The binder covers a varied stretch of surface on a bacterial AMMECR1 domain-containing protein. The target's helices present glutamates beside small nonpolar side chains, its loops offer tyrosines and an isoleucine, and its strands add arginines. The binder is a helical miniprotein of 65 residues.

Target sequence: MSREPLSEEERRLLLQLARRSIEAAVNGKPLPEIRAEDYPARLFEPGVCFVTLTDARGELRGCVGALEAYQPLVEDVREHAVAAALEDYRFPPVRPHEVDHLKIEISRLTPPRPLPYENPEDLPRLLRPHVDGVILRDGIRRATFLPQVWEKIPNPEEFLSHLCQKMGAPASLWRKKKLDVYTYEVEEFHE

Starting binder sequence: NKMVEELVKMLPADVDMLRIHRTIKKYAGDEEFYEEAAKFLKENGLYEILYMLEVIRERVKKEKQ

Predicted structure:
Amino acid sequence: MSREPLSEEERRLLLQLARRSIEAAVNGKPLPEIRAEDYPARLFEPGVCFVTLTDARGELRGCVGALEAYQPLVEDVREHAVAAALEDYRFPPVRPHEVDHLKIEISRLTPPRPLPYENPEDLPRLLRPHVDGVILRDGIRRATFLPQVWEKIPNPEEFLSHLCQKMGAPASLWRKKKLDVYTYEVEEFHE
Amino acid sequence: NKMVEELVKMLPADVDMLRIHRTIKKYAGDEEFYEEAAKFLKENGLYEILYMLEVIRERVKKEKQ
Repeated sequence: MSREPLSEEERRLLLQLARRSIEAAVNGKPLPEIRAEDYPARLFEPGVCFVTLTDARGELRGCVGALEAYQPLVEDVREHAVAAALEDYRFPPVRPHEVDHLKIEISRLTPPRPLPYENPEDLPRLLRPHVDGVILRDGIRRATFLPQVWEKIPNPEEFLSHLCQKMGAPASLWRKKKLDVYTYEVEEFHE
Repeated sequence: NKMVEELVKMLPADVDMLRIHRTIKKYAGDEEFYEEAAKFLKENGLYEILYMLEVIRERVKKEKQ
């Protein structure tokens, strides 16, 4: 899927679909149908998102998504909206009385691109704080921080050290060996 | 164990946490799955997924009561 931002109409349709899907799923009803005539063709290109739900107090209520596209973006939004409401293990499933108070945020990911580098010491300088989502990979271990994490960890070396720990590795791993590193960007929009 | 093999195919975890969640929920009531999956996750340092396993297992068991 293109890296260019979605149109206002495309964003509106996805947010509407997410809300309708959550409402249907939480009430045990069939999910909204996705018909080609109801959506711009671009939304059927392979795409991937995270859907974030916050409660009336502005606190996290669910956040589910994926890093790599495996379905049309419009279907990905529907699936991850429902999953954020019902399949985030950190929270009980959303109840019907909560739905009207939720705020929905969609974070569309650009396709991850390899970040080539030669020396481990160069890696922090190649990252763009507040822009890059970063994926580290070492064998079967993989972890990511979305770009919003830079708000809490703006220093690239600290960012990488925490990400190594999230991956299940020593904080210093990125200093000692070359990792498989990928970057992506996020287009965020909300209700 | 075929159930554990299904889970392991979804690693690295951060790529597809939803599918990992669903696979764990599918087998949450099976004691052999739990014991072998927990052992594998501990041995490989996959503690976030191990915690997910524990939480989902407890929740599914409560829903059945």

Every structure and effect described here is predicted, and none comes from a binding measurement. In the starting model, binder L18 on helix 2 rests against target V64, E79, A83 and E87, while binder R22 forms salt bridges with the same glutamates. Binder helix 4 lies along target Y89, and binder P12 on helix 1 meets target I140. Each variant is made from, and compared with, the incumbent, meaning the best design so far. Swaps always name binder residues.

V15I+H21N+M52A performs about as well as the starting design in silico. In a binder loop, V15 only grazes target A66, L67 and E68, whereas the larger isoleucine settles against target L67, I135 and R142. Binder N21 keeps the histidine's contact with target Y89 but loses its packing and backbone hydrogen bond with target E87, and A52 no longer reaches Y89. Binder Y51 also leaves Y89, and binder R59 trades its hydrogen bond to that residue's backbone for packing. Gains and losses may cancel, though the swaps cannot be judged separately. None is kept.

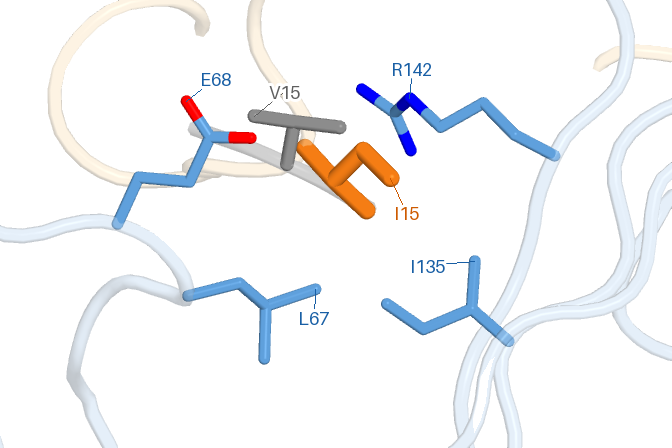
V15I is shown with the old side chain in gray, the new one in orange, and target L67, E68, I135 and R142 in blue. Here and below, any dashes link polar atoms that lie close in one sampled model; the text goes by what most predictions agree on, which may be fewer bonds.

Y51E outperforms the starting design in silico and becomes the incumbent. Tyrosine and glutamate both lie against target Y89 from this position on helix 4, so the contacts do not explain the gain. A glutamate can lay its methylene groups along a ring while leaving its charge in water, and an aromatic partner appears unnecessary here.

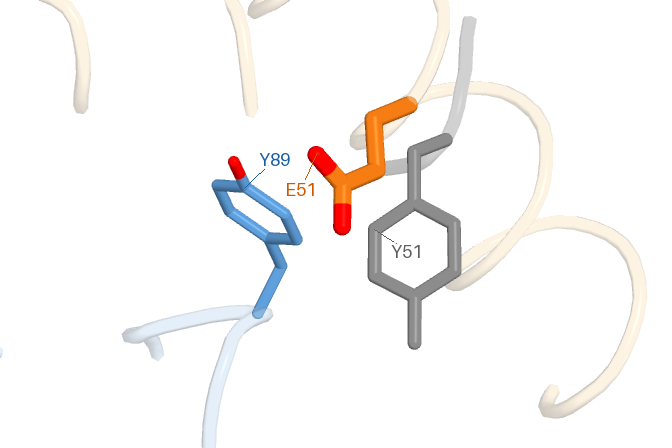
The Y51E swap is shown beside target Y89.

With Y27R, the design underperforms the incumbent in silico. Neither side chain makes a lasting contact with the target from this site on helix 2. The cost may arise within the binder, perhaps in how its helices fit together, but the interface offers no explanation. Y27 stays.

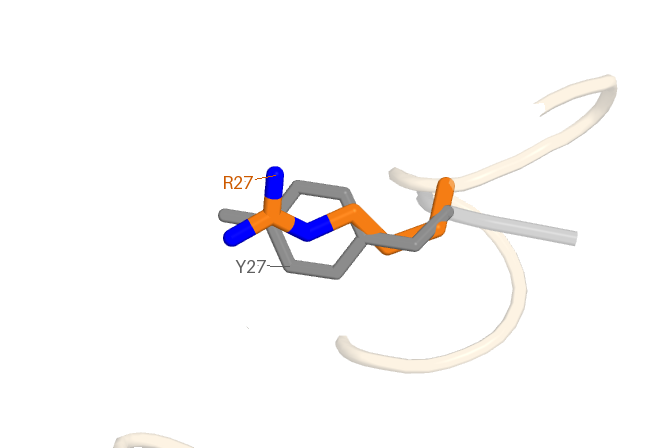
The Y27R swap is shown with no target residue near enough to draw.

H21N on its own ranks about level with the incumbent. The histidine on helix 2 leans on target E87 and Y89, and the smaller asparagine merely brushes them. Close packing at this position therefore seems to contribute little. The incumbent retains H21.

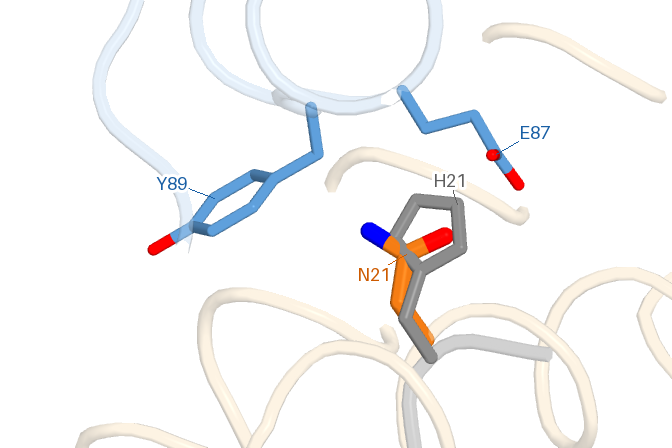
H21N appears with target E87 and Y89.

Reversing a charge through E51K makes no appreciable difference in silico. Lysine lies against target Y89 just as glutamate does, which argues against negative charge as the source of the gain from Y51E. What the two share, and tyrosine lacks, is a flexible chain with a charged tip, and that may be what suits the site. E51 is retained.

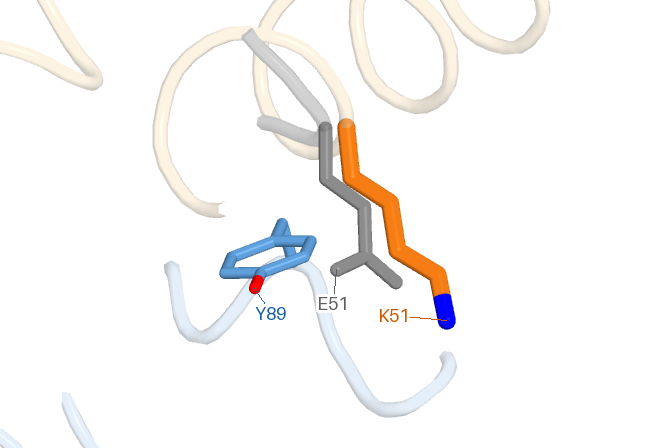
E51K is drawn next to target Y89.

The D16F variant underperforms in silico and is set aside. In the loop before helix 2, phenylalanine keeps the aspartate's contact with target A66 and adds target Y70, while binder R22 gains packing against target E87. Elsewhere, however, binder F40 and L46 both lose target I140. A plausible reading is that the binder shifts to make room for the ring, giving up a hydrophobic cluster worth more than the new contacts.

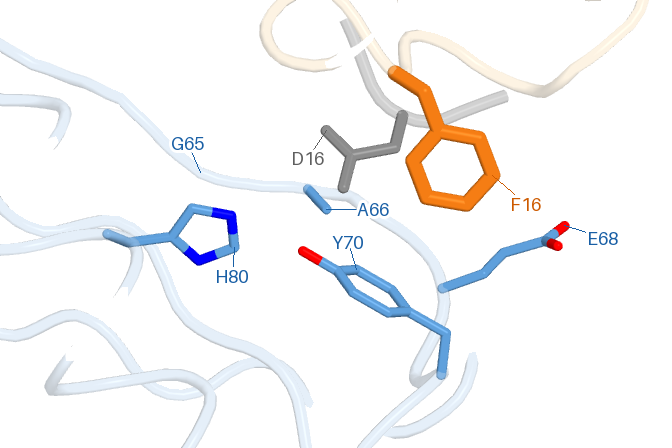
D16F is shown among target G65, A66, E68, Y70 and H80.

L18V+M52I+E58K underperforms the incumbent in silico by a wide margin. Beforehand, binder L18 fills the patch formed by target V64, E79, A83 and E87, binder M52 lies on target Y89, and binder E58 has no stable partner on the target. Afterwards the binder cannot be placed reliably, so there are no new contacts to read. Shortening the leucine could leave a gap, but this variant alone cannot assign the blame. All three swaps are dropped.

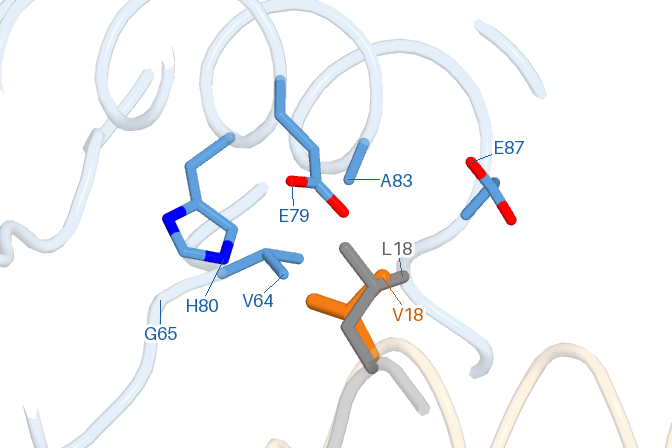
L18V is shown with target V64, G65, E79, H80, A83 and E87.

For H21N+L46Q+M52F, the result in silico is a large underperformance, and the incumbent stands. Binder H21 and M52 originally meet target Y89, H21 also meets target E87, and binder loop residue L46 rests on target I140 and R141. The variant has no dependable bound arrangement. Since H21N alone is neutral, suspicion falls on the polar glutamine at a nonpolar contact, the rigid ring at position 52, or the combination.

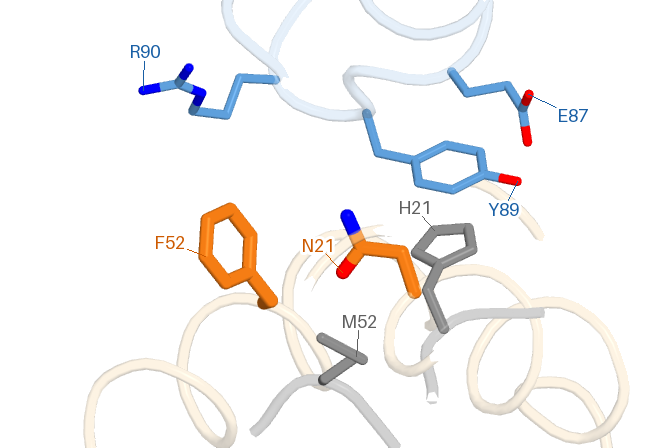
H21N and M52F appear with target E87, Y89 and R90.

I56Y underperforms in silico. The isoleucine on helix 4 only skims target Y89 in the incumbent, and tyrosine makes fuller contact, but binder H21 loses its own hold on Y89. Several binder side chains share this one ring, so enlarging one may simply displace another. I56 remains.

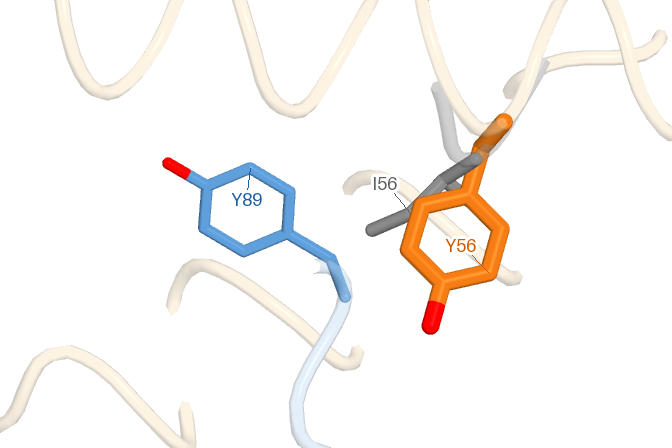
I56Y is shown alongside target Y89.

Made alone, M52I heavily underperforms the incumbent in silico and is discarded. Methionine lies against target Y89, whereas with isoleucine the model finds no trustworthy position for the binder. This swap is thus enough to account for the failure of L18V+M52I+E58K, leaving the other two swaps unjudged. Isoleucine is similar in size to methionine but branches next to the backbone, which may crowd a space that a slender chain can thread. That would also fit the tolerance of the small alanine in V15I+H21N+M52A.

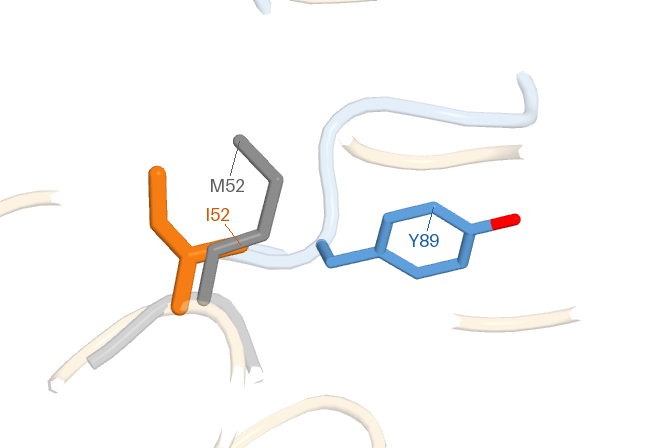
M52I is drawn with target Y89.

The design carrying R59I underperforms in silico. From helix 4, arginine donates hydrogen bonds to the backbone of target Y89 and F91. Isoleucine, shorter and without a side-chain donor, makes no persistent contact. The loss of those bonds to the target loop probably explains the decline, and R59 is kept.

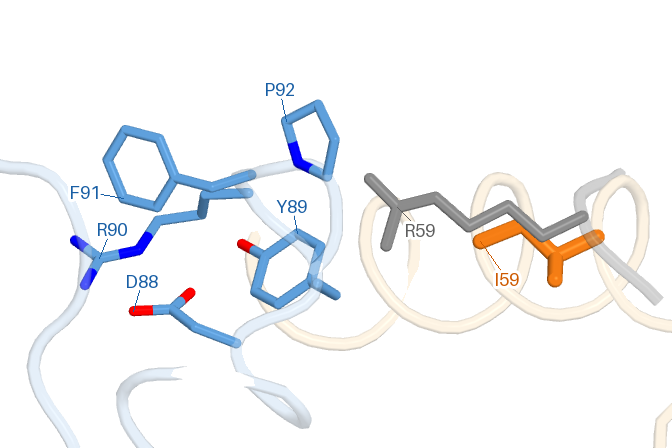
R59I is shown near target D88, Y89, R90, F91 and P92.

D14G outperforms the incumbent in silico and takes its place, alongside Y51E. The aspartate in this binder loop forms a salt bridge with target R137, while glycine makes only glancing contact with target R142. The contacts alone would suggest a loss. Glycine permits backbone angles that other residues resist, so a more relaxed loop may be worth more than the ion pair.

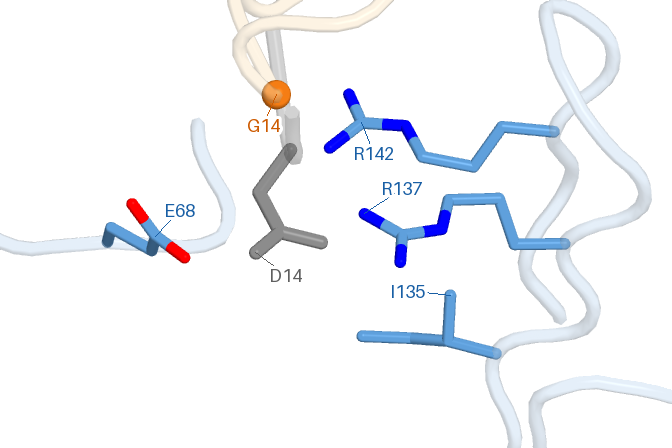
D14G appears among target E68, I135, R137 and R142.

With G14E, the design underperforms the new incumbent in silico. Glutamate, like glycine, only grazes target R142, and meanwhile binder D16 loses target A66 and binder F40 loses target I140. Both acidic residues rank below glycine here, consistent with the idea that the shape of the loop affects how its neighbours are seated. G14 is carried forward.

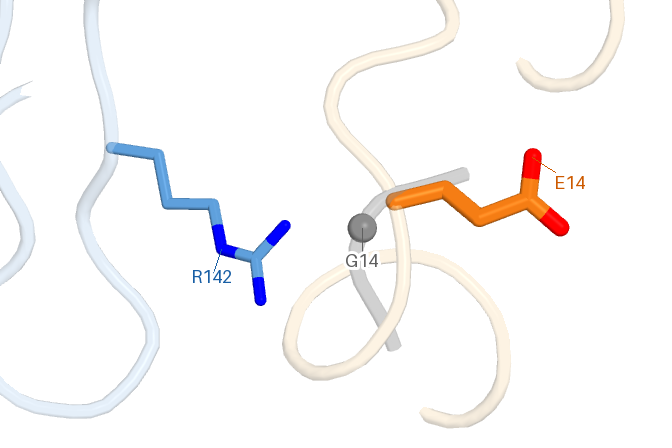
G14E is shown beside target R142.

P12K+D16S+H21N outperforms in silico, and all three swaps enter the incumbent. At the end of helix 1, proline by now makes only light contact with target I140, whereas lysine lays its chain against it. Binder S16 preserves the contact with target A66, and binder N21 loosens those with target E87 and Y89. The earlier neutrality of H21N points toward the other two swaps, perhaps through better packing or less negative charge near the target's glutamates, but neither is isolated.

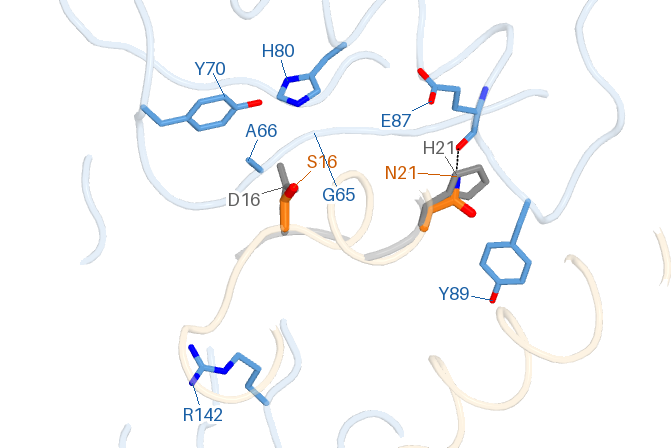
D16S and H21N are shown with target residues including A66, Y70, E87 and Y89.

K12I leaves the design about even with the incumbent in silico. Isoleucine rests on target I140 as lysine does, suggesting that the position supplies hydrocarbon surface and has no need of a positive charge. K12 stays in place.

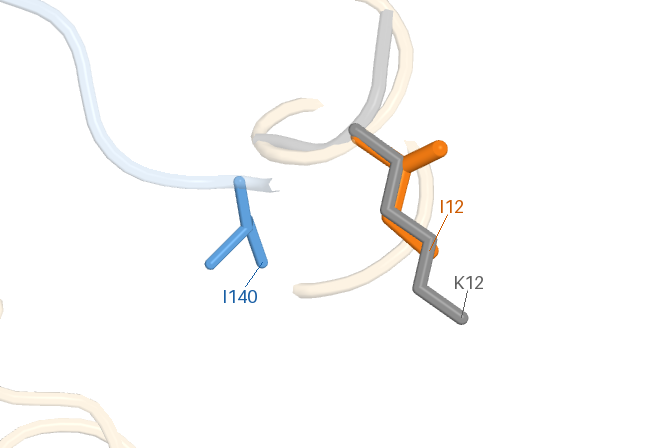
K12I is drawn next to target I140.

M52W underperforms the incumbent in silico and is not adopted. Where methionine meets target Y89, tryptophan lies against target R90. Binder N21 and K25 gain packing on Y89, but binder K12 loses target I140. The bulky indole seems not to fit the methionine's place, and the binder may tilt as a result.

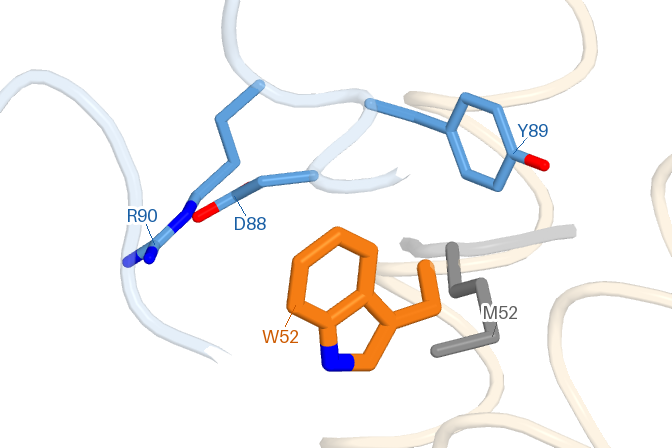
M52W appears with target D88, Y89 and R90.

The best design overall is P12K+D14G+D16S+H21N+Y51E. It far outperforms the starting design in silico, and its interface is predicted with confidence.

Final binder sequence: NKMVEELVKMLKAGVSMLRINRTIKKYAGDEEFYEEAAKFLKENGLYEILEMLEVIRERVKKEKQ

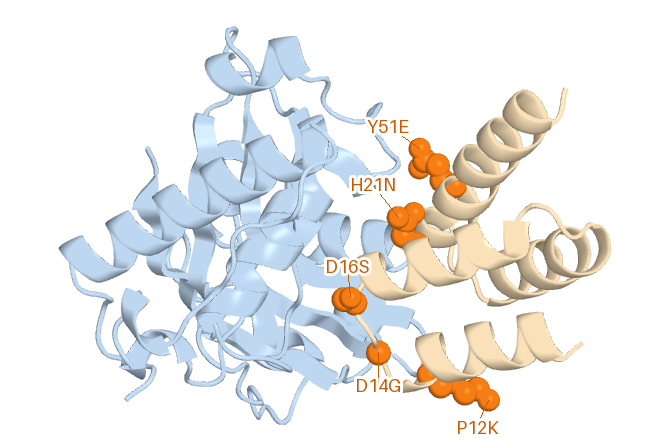
The whole final complex is shown with the target in pale blue, the binder in pale orange, and the side chains that differ from the start as orange spheres.

The predictions favor a binder that holds three parts of this target at once. On the acidic helical patch, binder L18 covers target V64, E79, A83 and E87, while binder R22 pairs with the glutamates, although neither binder position is tested alone. Around target I140, binder L11, K12, F40 and L46 supply hydrocarbon surface, with isoleucine serving equally well at position 12. Around target Y89, binder E51, M52, V55 and I56 provide packing, and binder R59 bonds to the backbone. Here the models prefer a flexible charged residue of either sign at 51, a slender methionine at 52 and a long hydrogen-bond donor at 59. In the binder loop they favor glycine at 14 and a small polar residue at 16, while position 21 accepts histidine or asparagine.

The predictions disfavor isoleucine or a bulky ring at binder position 52, aromatic bulk at 16 or 56, an acid at 14, isoleucine at 59 and arginine in place of Y27. On this surface, a larger side chain that gains a local contact is expected to be a poor trade when it pushes other binder residues off target I140 or Y89.